# Antibody side chains at the surface of a UPF0235 protein

The target is UPF0235 protein I1E95_04230, from Synechococcales.

Target sequence: MTASESIALWIQPRSRRNEVVGLRDDAVVIRLTAQPVEGAANEALQRFIAERLGVAASRVALVRGQSSRRKWIAVEGFSVDEVRCALLGLRGRQK

Starting antibody Fv, numbered sequentially along each chain: VH: QITLKESGPTLVKPTQTLTLTCTFSGFDDNDFLVRISWIRQPPGKALEWLASISAFGNKYNNPSLKSRLTVTKDTSKNQVVLTMTNMDPVDTATYYCARWDGLPGRGYRFDIWGQGTLVTVSS VL: DIQMTQSPSSLSTSVGDRVTITCRASQDIDNYLAWYQQKPGKAPKLLIYAADRLQSGVASRFSGSGSGTDFTFTISSLQPEDVATYFCQQNYGLVLTFGQGTKLEIK

Co-folded model of the target and the binder:
């Protein structure tokens, strides 16, 4: 999985709820309740993405940024555009 | 209100190529998470998923049939076309067009189905 | 590919009876399972998704339960119009697969 096949995220840990906030510099901003302990935050992110897309968590791969708040993910069986739109709550192209 | 309808030949000879068209209406074909899918059912047997295509042309094929299948979309006509090469009598089945759709946190399912079309492969 | 195995393959029971059909997955599929009804000569109709969620417009006598590998579909009180074949379908894997079906008849 290359960077061009993955979607950039900006993670805000220690939040009150798991939620998609919006865009920041073309990265999807996601709030997570998880502590900023690397493994815990990454697992929480994978579960959140999987739930948001309605797929098994094992289909969500953390491609890059395991130790960073800037992360790249890919979802098996979904294109980058499909994942981005699902996360933003958009079910079609925006103007 | 949402409809899908299969059209195409009902009889095909062995080795010929099958072309089926799914014409859909009642929803906008711009949802990234919706796929128009082809599923077949041989008489008295289980359903088999063949292929899906998303609103933006991303294609998903059953690997067991991948070399034989092509799925394409004509957005201007609200049509999805399945092409299946080298037909054989074992491919005799009812072919369904179905909408694969999901909700956040709920997983995906085939929520809307066409009536199906029986395709017989016989010399 | 994930195999889906249904039991029983056919069943005959009386109006008003409780009907139970099971579906077993060859691996853990969490709750990514749907149930369909198919009447003779007709297209399948979605009844249950996510293992236990009732599709809009479907009668409340239909229900589903289970997670992991073992799933159950129940009709709480069989009605004459429920004569059909019922089958499960997993959407956990990239290759979508269906159970072989359970033919339900009324005595």

All structures and binding outcomes here are predicted by computation, and none is measured.

## CDR-H3 and the other binding loops

Step 1. With H: and L: marking the antibody's heavy and light chains, and target residues left unprefixed, what does H:p.Tyr108Gln do in CDR-H3?

Result: It ranks worse than the starting design, which remains the template, meaning the best design so far. The tyrosine hydrogen-bonds to the Leu53 backbone and lies against Gly54 and Phe78. The variant cannot be placed reliably, so the loss of ring packing is only a possible cause.

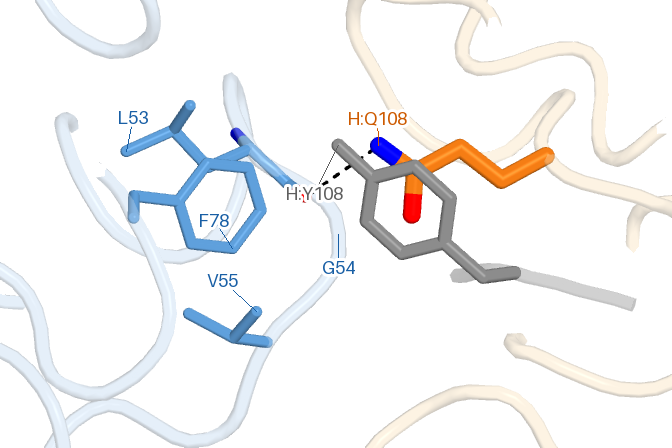
H:p.Tyr108Gln near Leu53, Gly54 and Phe78, with the old side chain gray, the new one orange and target residues blue. The close-ups each come from a single predicted structure, whose polar contacts are dashed; the description keeps to bonds found in a majority of the models.

Step 2. How does H:p.Phe32Ile fare in CDR-H1?

Result: Predicted affinity decreases. The phenylalanine rests against Glu82 and Cys85 on a target helix. Isoleucine is also hydrophobic but has a different shape, and the modelled complex is too uncertain to show how it fits.

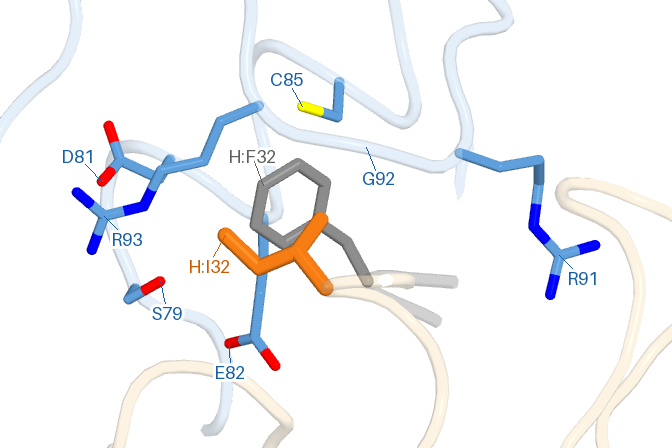
H:p.Phe32Ile beside target Glu82, Cys85 and Arg91.

Step 3. What happens when H:p.Ser54Thr in CDR-H2 joins L:p.Tyr92Asp in CDR-L3?

Result: This is a poorer predicted binder. In the template, H:Ser54 hydrogen-bonds to Glu82 and L:Tyr92 covers Ala56. Threonine adds a methyl group, while aspartate trades a ring for a charge. The variant has no dependable placement, and either swap could be responsible.

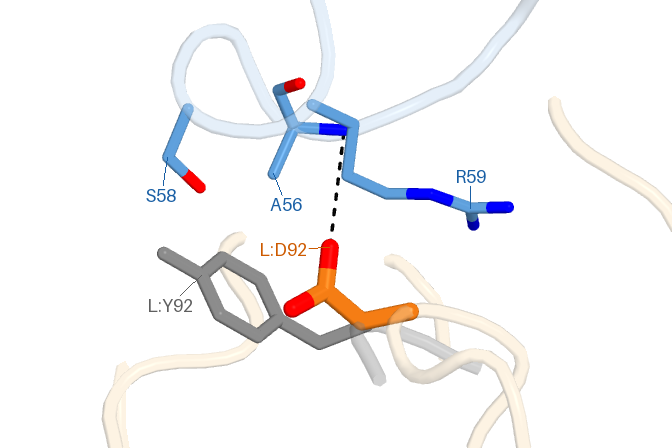
L:p.Tyr92Asp with target Ala56, Ser58 and Arg59.

Step 4. What is the effect of an acid in CDR-H3, H:p.Tyr108Asp?

Result: The design ranks worse. Its geometry is uncertain, but a short, charged aspartate is probably ill suited to replace a ring that reaches both Phe78 and the Leu53 backbone.

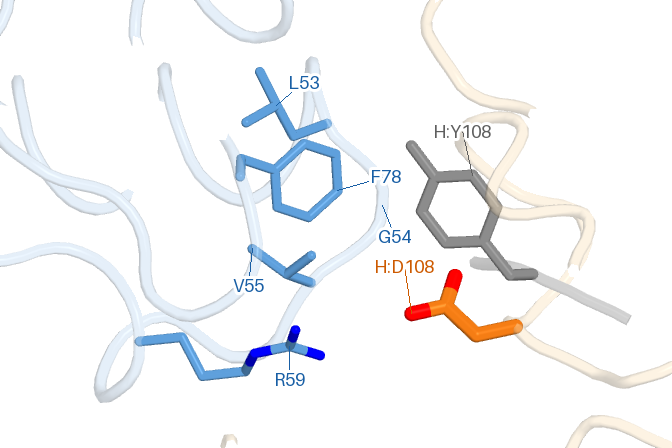
H:p.Tyr108Asp near target Leu53, Gly54 and Phe78.

Step 5. How do H:p.Ser54His in CDR-H2 and L:p.Leu94Lys in CDR-L3 perform together?

Result: They lower predicted affinity. Histidine may crowd the spot where serine bonds to Glu82. Lysine replaces a leucine lying against Glu76 and could in principle pair with that acid, but no reliable structure supports this. The two effects cannot be separated.

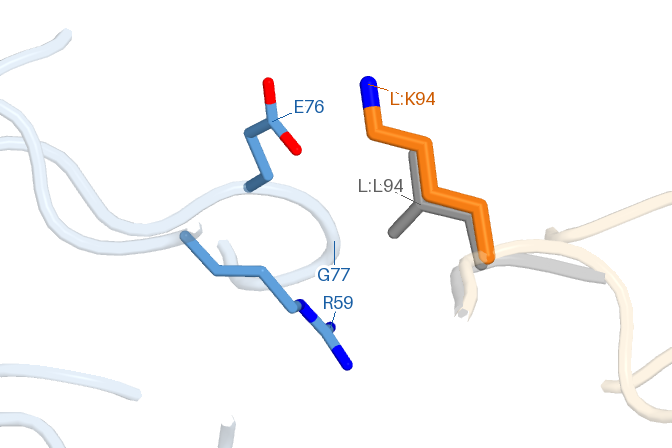
L:p.Leu94Lys, overlaid on the earlier design's pose, with target Arg59, Glu76 and Gly77.

## Around the target's Glu82 helix and Arg91 loop

Step 6. What does H:p.Phe32Val do in CDR-H1?

Result: It ranks far better and becomes the template. Valine keeps the contacts with Glu82 and Cys85 and adds Ala86. Nearby, H:Leu33 now meets Leu53, H:Phe56 meets Cys85 and H:Asn58 settles against Glu82. In exchange, H:Asp101 and H:Gly102 lose their bonds to Arg91, and H:Tyr108 leaves Phe78.

A smaller side chain may let the neighbouring loops seat more closely on the helix. Since isoleucine, just one carbon larger, ranks worse than phenylalanine, exact fit seems to matter more than hydrophobicity alone.

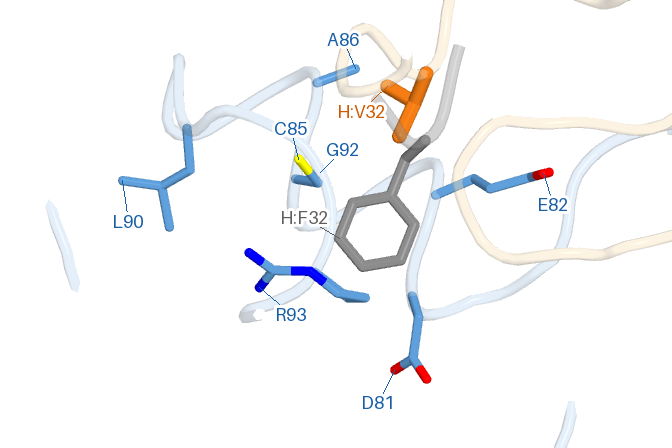
H:p.Phe32Val beside target Glu82, Cys85 and Ala86.

Step 7. What follows from removing a CDR-H1 side chain with H:p.Arg35Gly?

Result: Predicted affinity decreases sharply. The arginine donates a hydrogen bond to the Gly77 backbone. Glycine cannot reach that far and may also loosen the loop, though the variant's position on the target is unresolved.

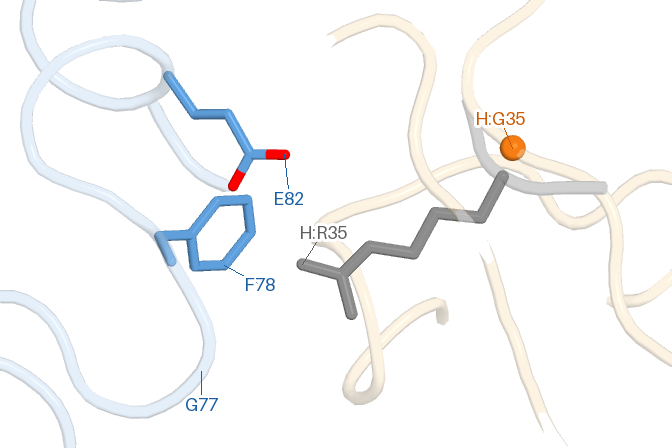
H:p.Arg35Gly, overlaid on the earlier design's pose, with target Gly77, Phe78 and Glu82.

Step 8. What if two rings become leucines, through H:p.Phe56Leu in CDR-H2 and L:p.Tyr92Leu in CDR-L3?

Result: The ranking is about the same, and the template stays. H:Leu56 keeps Asp81 and Glu82 but exchanges Cys85, Gly92 and Arg93 for Gln94. L:Leu92 loses tyrosine's hydrogen bond to Ser58 and only grazes Ala56 and Arg59. In this combination, nonpolar side chains apparently stand in for both rings.

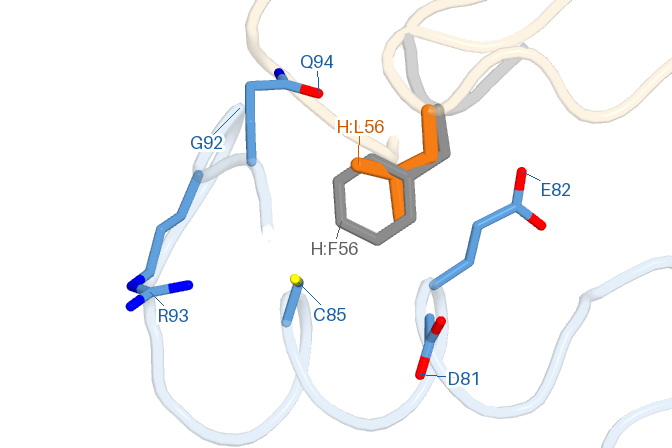
H:p.Phe56Leu among target Asp81, Glu82, Cys85 and Gln94.

Step 9. How does the design respond to H:p.Asn30Ser in CDR-H1 with L:p.Leu94Gly in CDR-L3?

Result: It is a far poorer predicted binder. H:Ser30 keeps the backbone bond to Gly92, and its packing shifts from Arg91 to Gly92. L:Gly94 only brushes Arg59 and Glu76, where leucine sits firmly against Glu76. H:Tyr108 regains Phe78 without making up the difference. Lost leucine packing and a floppier CDR-L3 are plausible causes, but the serine may contribute.

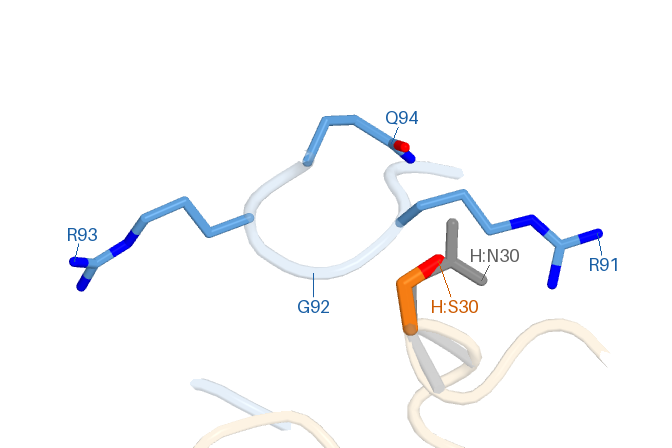
H:p.Asn30Ser near target Arg91, Gly92 and Arg93.

## The Glu76 to Ser79 stretch and its surroundings

Step 10. What comes of H:p.Lys59Gln in CDR-H2 with L:p.Gly93Arg in CDR-L3?

Result: Predicted affinity increases, and both swaps enter the template. Where glycine only skims Arg59, L:Arg93 lies along Glu76 and forms a salt bridge with it. The L:Leu94 backbone also bonds to Glu76, and H:Tyr60 gains Phe78 and a bond to the Ser79 backbone, while L:Tyr32 loses its bond to the Ala56 backbone.

The new charge pair is an attractive explanation. Neither H:Lys59 nor H:Gln59 touches the target consistently, but an indirect effect there remains possible.

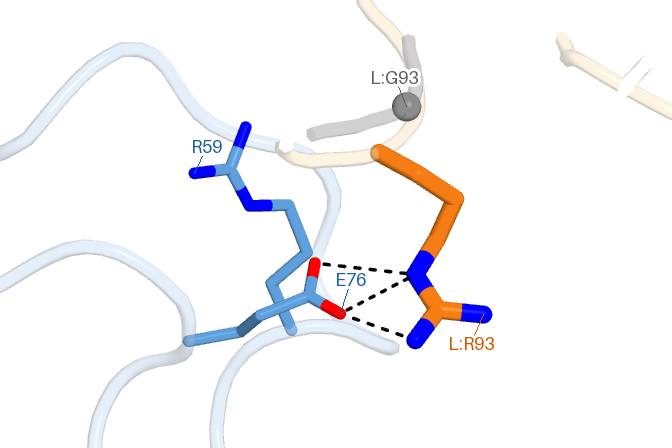
L:p.Gly93Arg with target Arg59 and Glu76.

Step 11. How does H:p.Tyr108Gln in CDR-H3 fare on this template, alongside H:p.Asn30Thr in CDR-H1?

Result: Predicted affinity is essentially unchanged, and neither swap is kept. H:Gln108 still meets Gly54 but loses the Leu53 backbone bond. H:Thr30 replaces a faint contact with Arg93 by hydrogen bonds to Arg91 and, backbone to backbone, Gly92. H:Asp28 gains a salt bridge to Arg91, and H:Leu33 reaches Phe78. These gains, or the altered template, may cushion the swap that ranks worse in step 1.

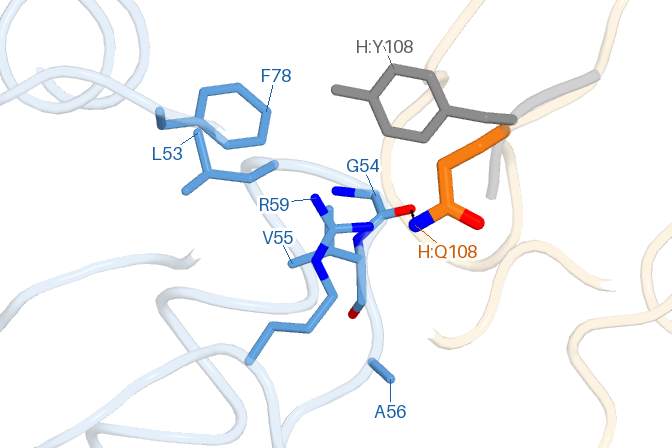
H:p.Tyr108Gln beside target Leu53, Gly54 and Phe78.

Step 12. What does a positive charge in CDR-H2, H:p.Asn58Arg, bring?

Result: It ranks about level with the template and is not carried forward. Asparagine hydrogen-bonds to Ser79 and Glu82, whereas arginine makes only glancing contact with them and forms no salt bridge. The contacts do not explain why losing those bonds costs so little.

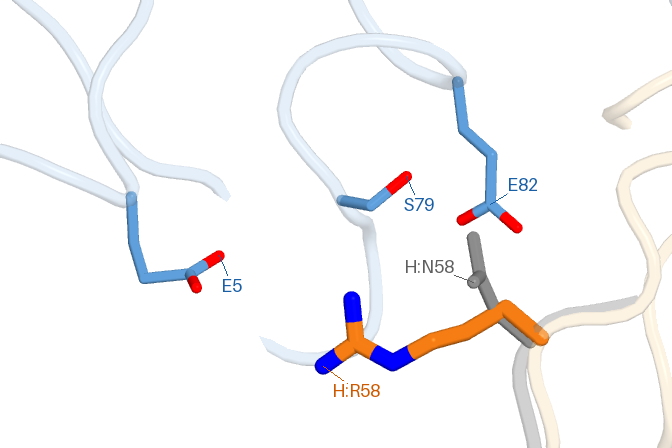
H:p.Asn58Arg with target Glu5, Ser79 and Glu82.

Step 13. What happens with H:p.Tyr60Arg in CDR-H2 and L:p.Tyr92Arg in CDR-L3?

Result: The pair ranks far worse. H:Tyr60 spreads over Gly77, Phe78 and Glu82 and hydrogen-bonds to Glu82 and the Ser79 backbone. Arginine there keeps only Gly77. L:Arg92 preserves the Ala56 and Ser58 contacts, but its neighbours L:Arg93 and L:Leu94 lose packing against Glu76 and Gly77, respectively. Losing H:Tyr60 looks costly, although a disturbed CDR-L3 could share the blame.

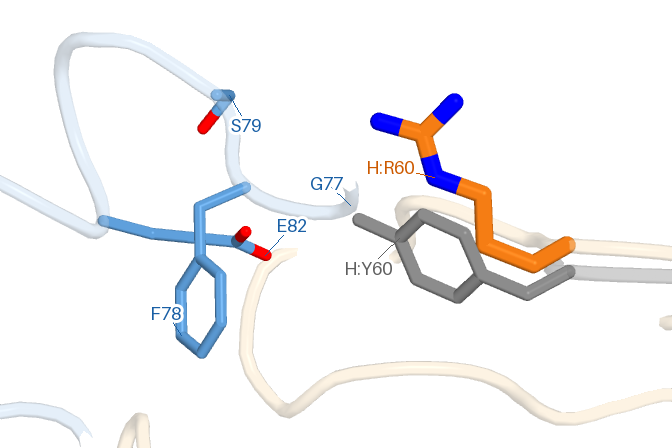
H:p.Tyr60Arg against target Gly77, Phe78, Ser79 and Glu82.

## The Gly54 patch and the CDR-H2 tip

Step 14. What do the adjacent CDR-H3 swaps H:p.Gly107Thr and H:p.Tyr108Trp do?

Result: They give a better predicted binder, which becomes the template. Tryptophan keeps the Leu53 backbone bond and the Gly54 contact and also reaches Phe78. H:Thr107, like the glycine, only grazes Gly54. Elsewhere, H:Asn30 engages Gly92 and Arg93, while H:Leu33 loses packing against Leu53, and H:Asn58 against Glu82.

The larger ring probably suits this patch by adding nonpolar surface while still donating a hydrogen bond. Threonine may stiffen the loop, so neither swap earns sole credit.

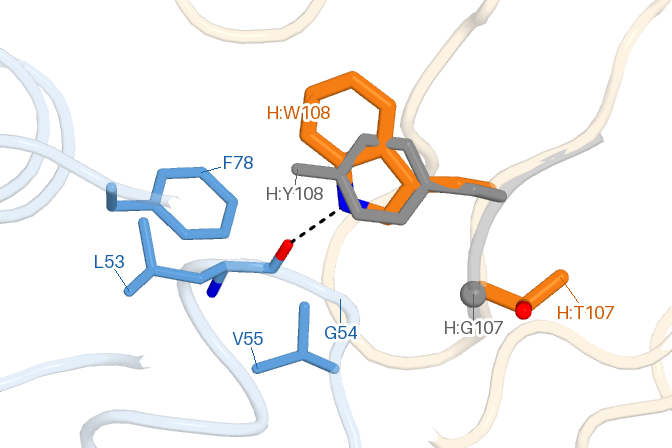
H:p.Gly107Thr and H:p.Tyr108Trp near target Leu53, Gly54, Val55 and Phe78.

Step 15. How does H:p.Trp108Ser in CDR-H3 combine with L:p.Tyr92His in CDR-L3?

Result: Predicted affinity decreases. Serine bonds to the Gly54 backbone but gives up tryptophan's packing and its Leu53 bond. Histidine stays against Ala56 without bonding to Ser58. H:Leu33 picks up Leu53 and Phe78, and H:Asn30 loses Arg93. Both smaller side chains may simply cover their sites less well.

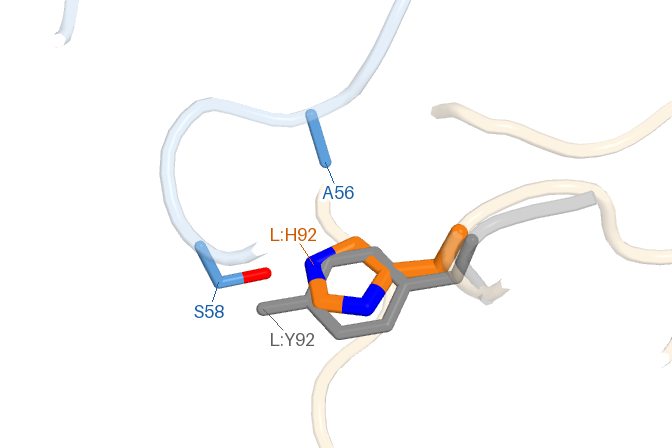
L:p.Tyr92His beside target Ala56 and Ser58.

Step 16. What is the effect of H:p.Ala55Asp in CDR-H2?

Result: This variant ranks worse. Alanine's backbone bond to Arg93 gives way to a bond between aspartate and Gln94. H:Asn30 also loses Arg93, and H:Asp31 no longer lies against Arg91, although H:Leu33 gains Glu82 and Ala86. The acid appears to rearrange this arginine-rich target loop without gaining a salt bridge.

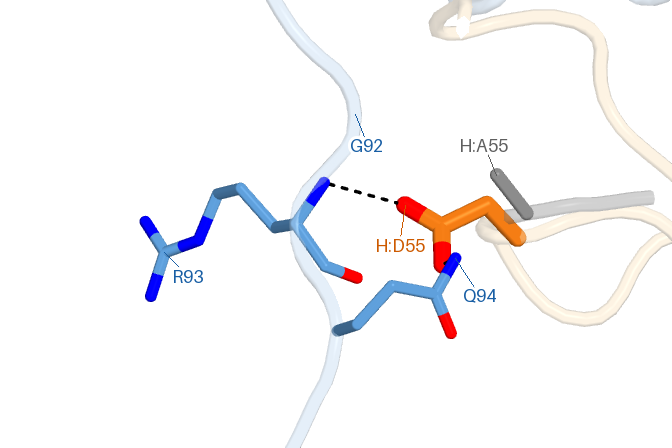
H:p.Ala55Asp with target Gly92, Arg93 and Gln94.

Step 17. What follows from H:p.Phe56Glu in CDR-H2 together with H:p.Trp108Ser in CDR-H3?

Result: Predicted affinity decreases greatly, so the template stands. H:Phe56 spans Asp81, Glu82, Cys85, Gly92 and Arg93, whereas glutamate loses that packing and puts a negative charge near Asp81. H:Ser108 holds no lasting contact. New bonds from H:Asp101 to Arg91 and from H:Gly105 to Leu53 do not compensate. Charge repulsion probably compounds the loss of both rings.

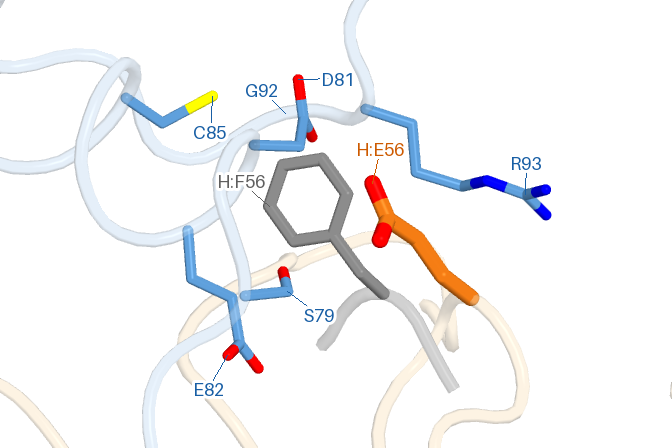
H:p.Phe56Glu among target Asp81, Glu82, Cys85 and Arg93.

## The whole interface

The best design overall comes from step 14 and ranks far better than the start, with a confidently predicted interface. It carries H:p.Phe32Val, H:p.Lys59Gln, H:p.Gly107Thr, H:p.Tyr108Trp and L:p.Gly93Arg.

Final sequence: VH: QITLKESGPTLVKPTQTLTLTCTFSGFDDNDVLVRISWIRQPPGKALEWLASISAFGNQYNNPSLKSRLTVTKDTSKNQVVLTMTNMDPVDTATYYCARWDGLPGRTWRFDIWGQGTLVTVSS VL: DIQMTQSPSSLSTSVGDRVTITCRASQDIDNYLAWYQQKPGKAPKLLIYAADRLQSGVASRFSGSGSGTDFTFTISSLQPEDVATYFCQQNYRLVLTFGQGTKLEIK

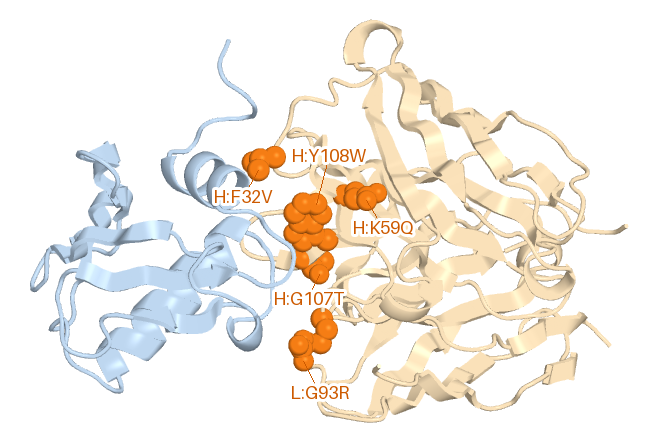
The final complex, with the target pale blue, the binder pale orange and side chains that differ from the start as orange spheres.

The predictions favor a compact valine at H:32 against the Glu82 helix, the one gain traced to a single swap, and a long arginine at H:35 that reaches the Gly77 backbone. Paired swaps, which are less conclusive, point to a large hydrogen-bonding ring at H:108 over Gly54 and Phe78, tyrosine at H:60 between Gly77 and Glu82, and arginine at L:93 beside leucine at L:94 facing Glu76. There seems to be more latitude at H:58, and at H:56 and L:92, which together accept leucines.

The predictions disfavor isoleucine or phenylalanine at H:32, glycine at H:35 and aspartate at H:55 or H:108. On paired evidence, they also argue against acids at H:56 or L:92, extra bulk at H:54, arginine at H:60, serine at H:108, and glycine or lysine at L:94. Overall, they favor close packing and hydrogen bonds to the target's backbone, with added charge placed where it can actually pair.